Interviewer: What is the target, and where does the antibody sit?

Designer: It is a DUF2171 domain-containing protein, and the antibody Fv sits on a patch of strands and loops with a few helical residues. All structures and binding outcomes here are computed, not measured.

Interviewer: The target sequence is: MVDASQIREHATVVGSDGGHVGTVDHVGKGEIKLTKSDADAGGLHHYIPLDLVIAVEGDQVHLDRSAEEVKKEWSTSGAA

The starting antibody is: VH: QVQLVQSGAEVKKPGSSVKVSCKASGYTFTGYIIHWVRQAPGQGLEWMGIIFPAYGFAYYNQRFKGRVTITADESTSTAYMELSSLRSEDTAVYYCARRLKFGRAAAYWGQGTLVTVSS VL: DIVMTQTPLSLSVTPGQPASISCRSSQSLVSYYGVMNLHWYLQKPGQSPQLLIYKVSNRFSGVPDRFSGSGSGTDFTLKISRVEAEDVGVYYCMQAFQLPLTFGQGTKLEIK

Modelled complex:
């Protein structure tokens, strides 16, 4: 599992297919909070599990599944 | 059915390079990462790196960084691993493997490619 | 790098008897959501490795139910309830918790 400190604010999050998922706002409580200003966000923050991250290289966060699969299950209300 | 078919065995001299191919079929090539793993004779398994075929991002085991290049050709559904500056210690069977649909386990393995490095 | 240590390194088992293989990681493999990317492989003589168990305890498709996995944290076990002749080979654990992915050194299982 990638250490949360490796993920920078404003990093781009991409699925395993290279599809755009979002832009990092904040990392906390085992989740990545994505910015609401991102073109794919629809004006809402989205949250994805940190468990999905397989690698971080520079300002890119690489997920272990496709962007479409992530977006089917991402949340708008963060973890409790 | 997922299939990974690798190129044939090779005999190489020290200091040369080898490029092993891994042709995928039975699934959407760009949807899954591909692992490369090697096994020296009588030894265990050693992970070399991964490739994301959709956009060409590769992540290498640091032990091999500088000598290993992993690439993918979407048009032929083929991944490649190239190892340069070969030495006798690089004699091994080289495997490609595709992950599970929902996970990171290497689930579907190629048949392996024996690379022999000798004078 | 996460070091994976298997014990024993070799096993000789009478057909029909159980076998147990231990795998220990140098650090916890537990994710924030409690997921453990610890996997088991069998390599039969002359063959490619094949996946047996993924995420500690899930049997891969086609794997007989005499194979089971368990464990948590740093300690994991593969069990074979009744060893058969076709189970001969080398068993590896592997962690996919973080890169680089690392394998145990292998456990050779033989029939006596």
């Amino acid at each position: 599992m990638v250490d949360a400190s490796q993920i920078r604010e404003h990093a781009t999050v991409v699925g395993s297919d290279g599809g755009h998922v979002g832009t990092v706002d904040h990392v906390g409580k085992g989740e990545i909070k994505l910015t609401k200003s991102d073109a794919d966000a629809g004006g809402l923050h989205h949250y994805i599990p940190l468990d999905l991250v397989i690698a971080v290289e520079g300002d890119q966060v690489h997920l272990d599944r496709s962007a479409e699969e992530v977006k089917k299950e991402w949340s708008t209300s963060g973890a409790a | 059915q997922v299939q990974l078919v690798q190129s044939g065995a090779e005999v190489k001299k020290p200091g040369s390079s080898v490029k092993v191919s891994c042709k995928a079929s039975g699934y959407t090539f760009t949807g899954y990462i591909i692992h490369w793993v090697r096994q020296a004779p009588g030894q265990g398994l050693e992970w070399m790196g991964i490739i994301f075929p959709a956009y060409g991002f590769a992540y290498y085991n640091q032990r091999f960084k500088g000598r290993v290049t992993i690439t993918a050709d979407e048009s032929t559904s083929t991944a490649y691993m190239e190892l340069s500056s070969l030495r006798s210690e690089d004699t091994a069977v080289y495997y490609c493997a595709r992950r599970l649909k929902f996970g990171r386990a290497a689930a579907y393995w190629g048949q392996g490619t024996l690379v022999t490095v000798s004078s | 790098d996460i070091v994976m240590t298997q014990t024993p390194l070799s096993l000789s088992v009478t057909p029909g008897q159980p076998a147990s293989i231990s795998c220990r990681s140098s650090q916890s493999l537990v994710s924030y959501y409690g997921v453990m990317n610890l996997h088991w492989y069998l390599q039969k003589p002359g063959q490619s490795p094949q996946l047996l168990i993924y995420k500690v305890s899930n049997r891969f498709s086609g794997v007989p139910d005499r194979f089971s996995g368990s464990g948590s944290g740093t300690d994991f076990t593969l069990k074979i309830s009744r060893v058969e002749a076709e189970d001969v080979g080398v068993y590896y654990c592997m962690q996919a918790f973080q890169l680089p992915l690392t394998f145990g050194q292998g456990t050779k299982l033989e029939i006596k």

How are residues named?

Designer: Numbering is sequential along each chain. Antibody residues are marked heavy or light; all others are the target's.

Interviewer: What does R to Q at heavy position 99 do?

Designer: The modelled interaction gets much stronger, and the mutation is kept. In CDR-H3, arginine hydrogen-bonds to the backbone of D64, which glutamine only grazes. Meanwhile, heavy K101 gains a salt bridge with E69, and light Q98 a hydrogen bond to the M1 backbone, so the benefit may be indirect.

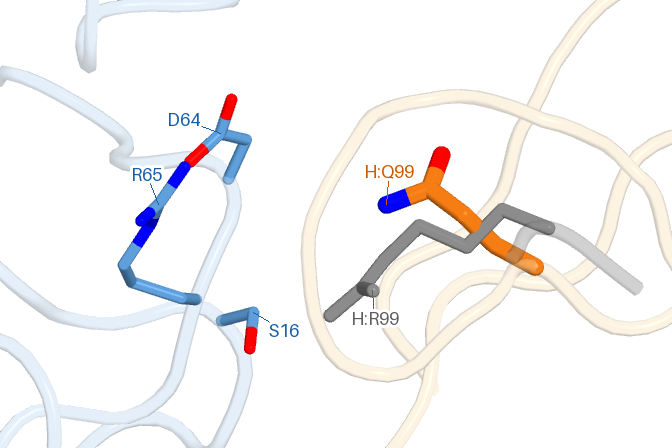
R to Q at heavy position 99, with the old side chain gray, the new one orange, and target S16, D64 and R65 blue. The close-ups each come from a single predicted structure, whose polar contacts are dashed; only those that persist from model to model count as bonds in the text.

Interviewer: And F to L at heavy position 52, with Y to N at light position 32?

Designer: That candidate ranks far lower than the best design so far. Heavy F52, in CDR-H2, lies against S16, I54 and H62, while leucine reaches only H62. In CDR-L1, asparagine still touches G30 but loses the backbone hydrogen bond to D51. Either mutation could be responsible.

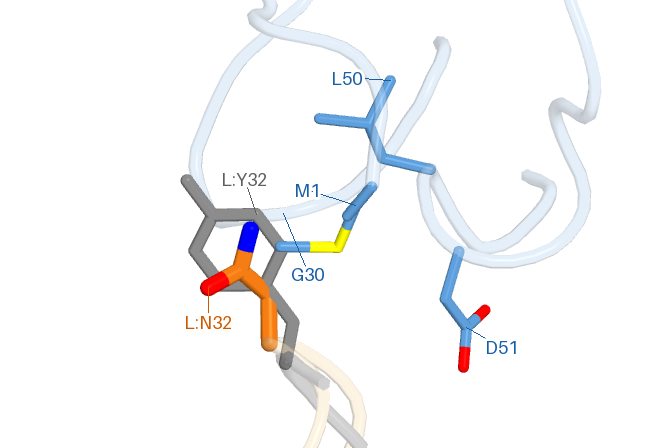
Y to N at light position 32, near target G30 and D51.

Interviewer: What about Y to M at heavy position 55, with L to W at light position 99?

Designer: Predicted affinity is much lower. Methionine gives up tyrosine's contact with V14 and its hydrogen bond to H62. Tryptophan meets I54 as leucine does, but heavy R104 stops packing against I54 and D64, possibly through crowding.

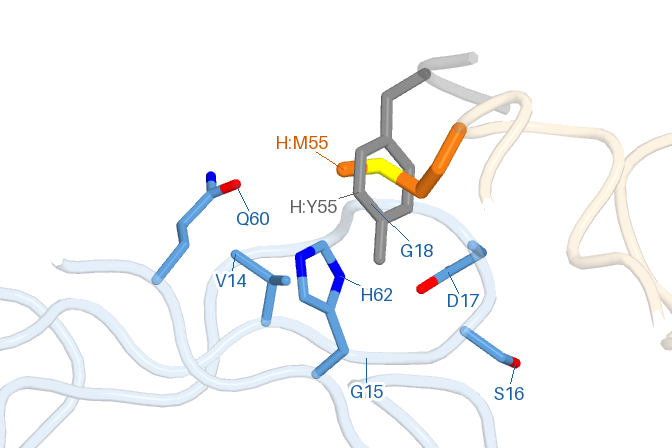
Y to M at heavy position 55, near target V14, G18 and H62.

Interviewer: And F to S at heavy position 52?

Designer: It ranks far lower. The complex has no reliable predicted arrangement, so the new contacts are unknown. A small polar serine presumably cannot replace a ring spanning S16, I54 and H62.

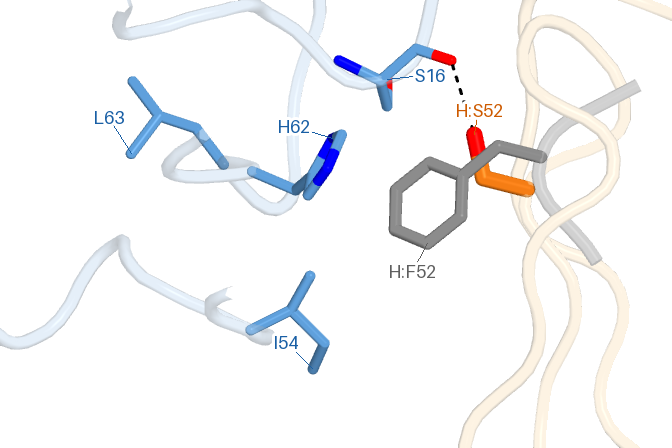
F to S at heavy position 52, near target S16, I54 and H62.

Interviewer: How about I to Y at heavy position 33, with Y to T at light position 32?

Designer: The modelled interaction gets much weaker. Beforehand, heavy I33 touches S16, and light Y32 contacts G30 and D51. The candidate cannot be placed with confidence, leaving the cause unclear.

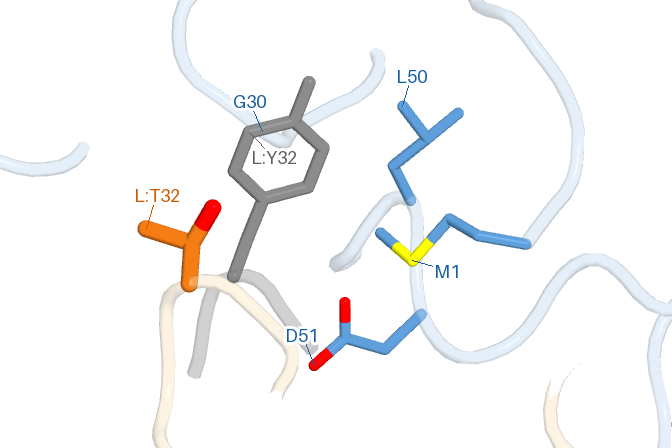
Y to T at light position 32, overlaid on the earlier design's pose near target G30 and D51.

Interviewer: What of Y to D at heavy position 55, with F to L at heavy position 57?

Designer: Predicted affinity is about the same, and neither is kept. Aspartate replaces tyrosine's packing with hydrogen bonding to both Q60 and H62. Leucine retains H62 but trades A55 and E57 for Q60. Gains and losses may cancel.

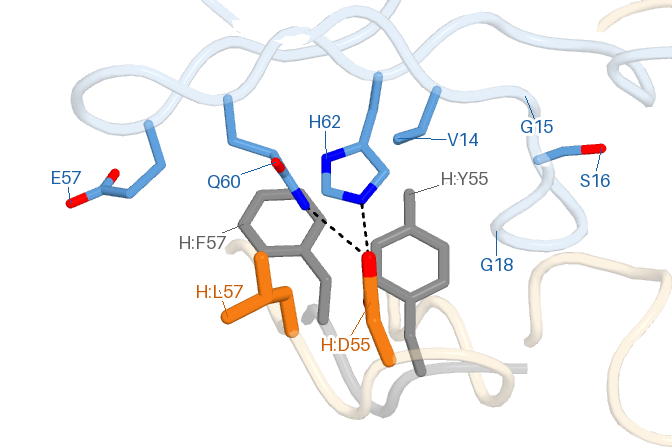
Y to D at heavy position 55 and F to L at heavy position 57, near target E57, Q60 and H62.

Interviewer: And S to K at light position 31, with F to M at light position 97?

Designer: This ranks lower. Lysine touches M1 and D51 but lacks serine's hydrogen bond to D51, while methionine preserves phenylalanine's contacts with M1. A short hydroxyl may suit that carboxylate better than a long, charged side chain.

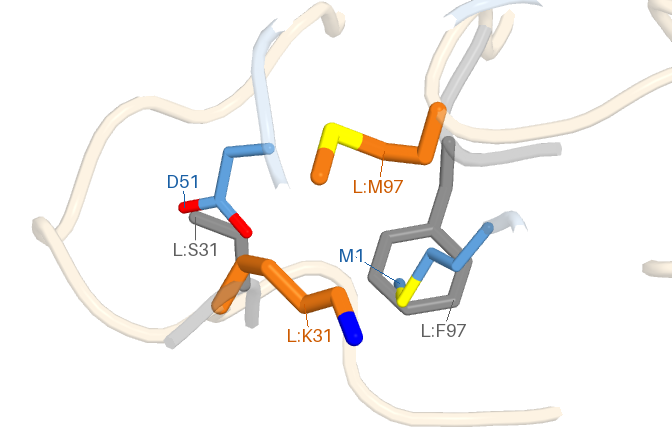
S to K at light position 31 and F to M at light position 97, near target M1 and D51.

Interviewer: What happens with F to M at heavy position 57?

Designer: Predicted affinity is lower. Methionine holds E57 and H62 but loses A55, and light-chain packing against M1 and I54 thins. The flat, rigid ring probably covers this strand surface better.

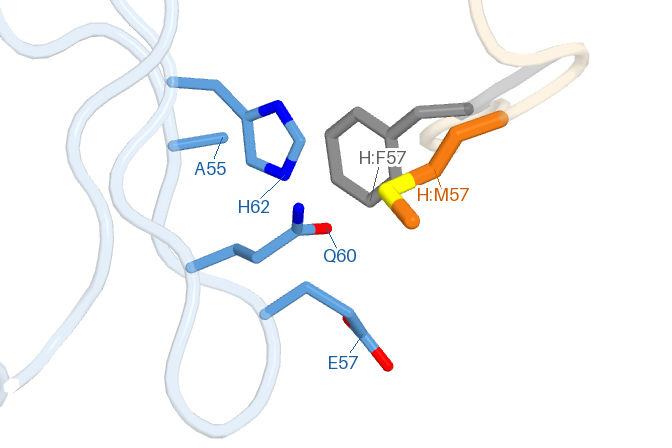
F to M at heavy position 57, near target A55, E57 and H62.

Interviewer: And Y to F at heavy position 59, with L to W at light position 99?

Designer: The candidate ranks far lower. The original residues touch A55 and I54 respectively, and no dependable pose emerges for their replacements. Both candidates with this tryptophan fall sharply, suggesting excess bulk, though neither isolates it.

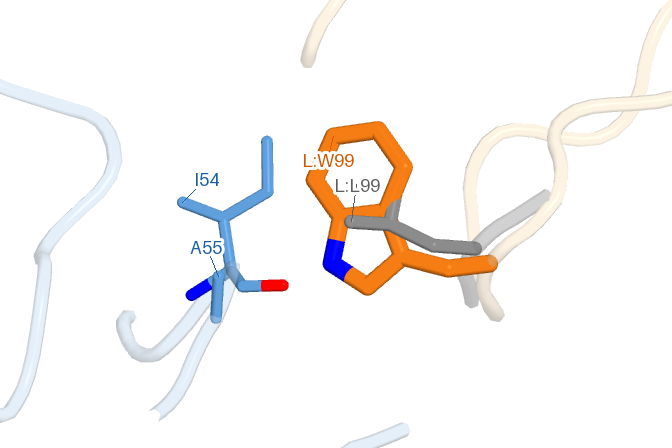
L to W at light position 99, overlaid on the earlier design's pose near target I54 and A55.

Interviewer: What about F to G at heavy position 102, with Q to I at light position 98?

Designer: The modelled interaction gets stronger, and both carry forward. Glycine exchanges phenylalanine's packing against R65 and E69 for a backbone hydrogen bond to R65, perhaps helped by its flexibility. Isoleucine loses glutamine's hydrogen bond and only brushes M1. Heavy G31 gains a backbone hydrogen bond to S16, while heavy K101 loses its salt bridge. The pair shares the credit.

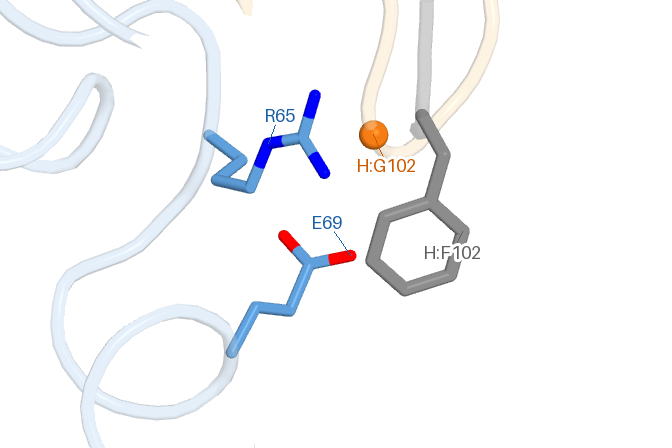
F to G at heavy position 102, near target R65 and E69.

Interviewer: And K to T at heavy position 101, with S to I at light position 31?

Designer: It ranks lower than the best design so far. Threonine keeps lysine's contact with E69 and adds a hydrogen bond, but isoleucine touches M1 instead of bonding to D51. Both candidates replacing light S31 lose that bond, which hints that it matters.

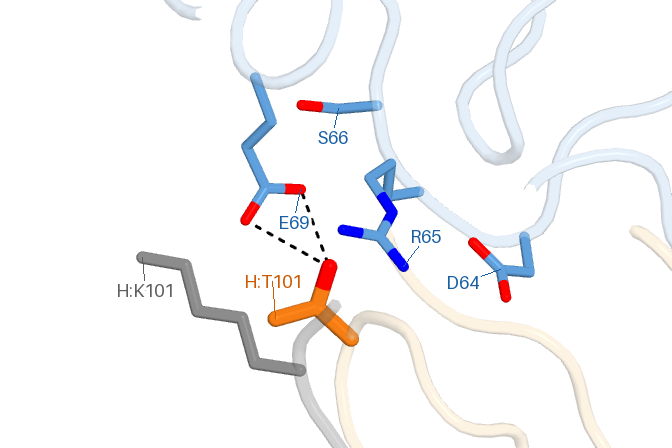
K to T at heavy position 101, near target D64, R65 and E69.

Interviewer: How does Y to T at heavy position 55 fare, with L to F at light position 101?

Designer: Predicted affinity is higher, so both are kept. Threonine only skims G18 and H62, giving up tyrosine's packing and hydrogen bond. In CDR-L3, phenylalanine reaches I54 where leucine has no steady contact, and light Y32 and light Y33 gain backbone hydrogen bonds to D51. Covering the hydrophobic I54 plausibly helps, though neither mutation appears alone.

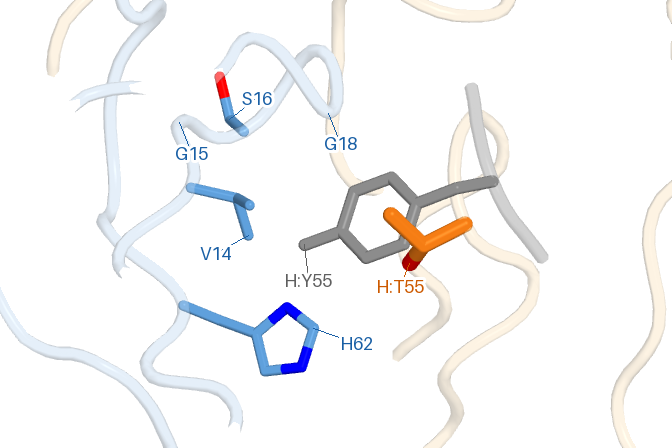
Y to T at heavy position 55, near target V14, G18 and H62.

Interviewer: And I to L at light position 98?

Designer: The ranking hardly moves, so isoleucine stays. These similar side chains both rest against M1, although with leucine, light F97 loses its backbone hydrogen bond there.

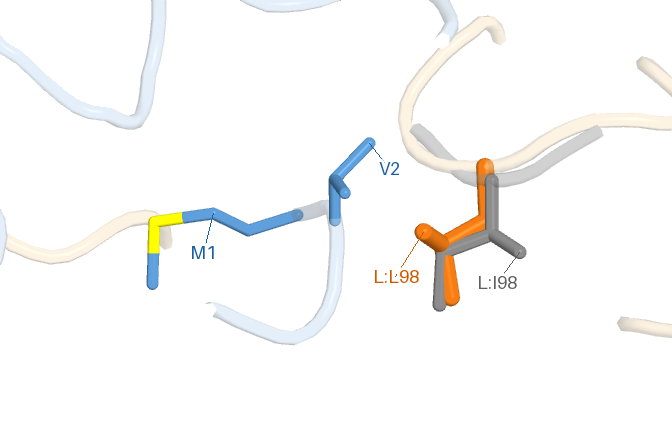
I to L at light position 98, near target M1 and V2.

Interviewer: What about Y to D at light position 32, with I to Q at light position 98?

Designer: The modelled interaction is essentially unchanged, and neither is adopted. Aspartate loses tyrosine's packing against K29 and G30 and the backbone bond to D51. Glutamine swaps packing against M1 for a hydrogen bond to its backbone, which may compensate.

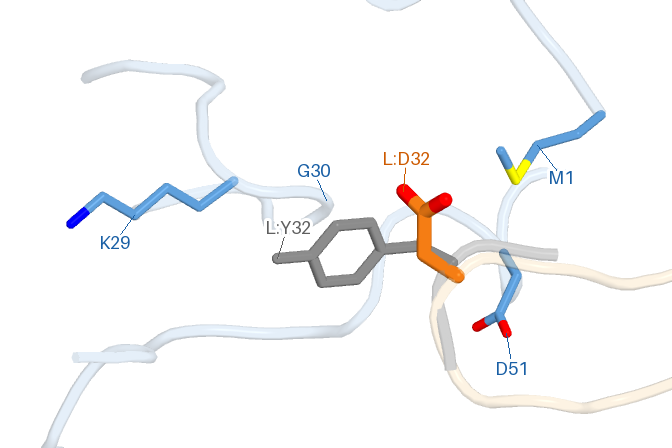
Y to D at light position 32, near target K29, G30 and D51.

Interviewer: And Y to H at light position 33, with F to W at light position 97?

Designer: It ranks about level, leaving the best design so far in place. Histidine still touches P49 and D51 but loses the hydrogen bonds to E31 and D51. Tryptophan adds contact with D51 while losing the backbone bond to M1. The contacts do not clearly explain this tolerance.

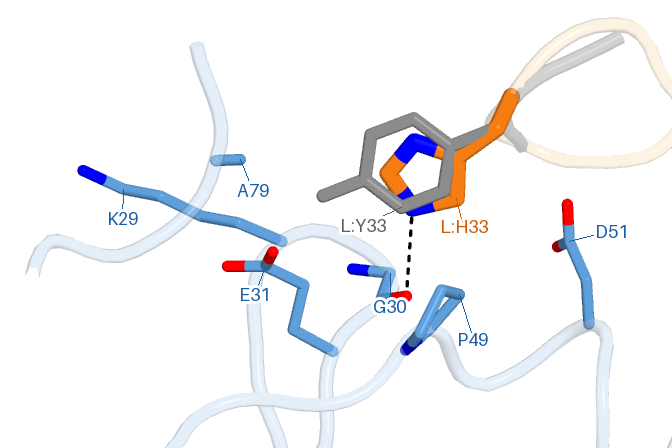
Y to H at light position 33, near target E31, P49 and D51.

Interviewer: Which design is best overall?

Designer: The one carrying heavy Q99, heavy G102, heavy T55, light I98 and light F101. It ranks far higher than the start, with a confidently predicted interface. Its sequence is: VH: QVQLVQSGAEVKKPGSSVKVSCKASGYTFTGYIIHWVRQAPGQGLEWMGIIFPATGFAYYNQRFKGRVTITADESTSTAYMELSSLRSEDTAVYYCARQLKGGRAAAYWGQGTLVTVSS VL: DIVMTQTPLSLSVTPGQPASISCRSSQSLVSYYGVMNLHWYLQKPGQSPQLLIYKVSNRFSGVPDRFSGSGSGTDFTLKISRVEAEDVGVYYCMQAFILPFTFGQGTKLEIK

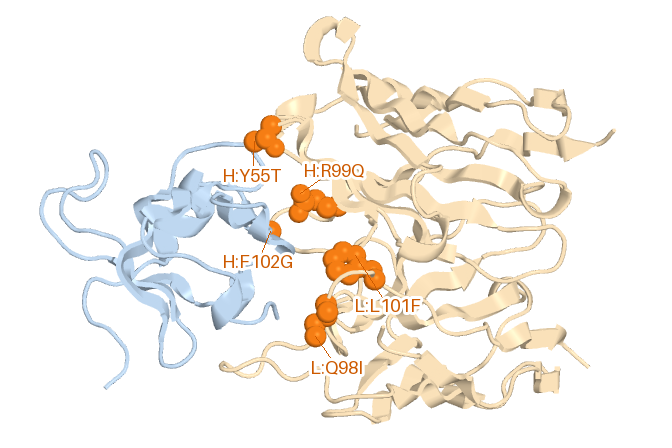
The final complex, with the target pale blue, the antibody pale orange, and side chains that differ from the start as orange spheres.

Interviewer: So what does this target want from a binder?

Designer: The predictions favor aromatic rings over I54, A55 and H62: heavy F52, heavy F57 and probably light F101. They also favor polar partners for the acidic residues, with a small hydroxyl at light position 31 bonding to D51. Heavy R104 forms a salt bridge with D64, though no candidate varies it.

Glutamine is strongly preferred over arginine at heavy position 99. Small residues fit at heavy positions 55 and 102, at least alongside their partner mutations, and light position 98 is tolerant. The predictions argue against losing the rings at heavy positions 52 and 57 and, less certainly, against replacing light S31 or putting tryptophan at light position 99.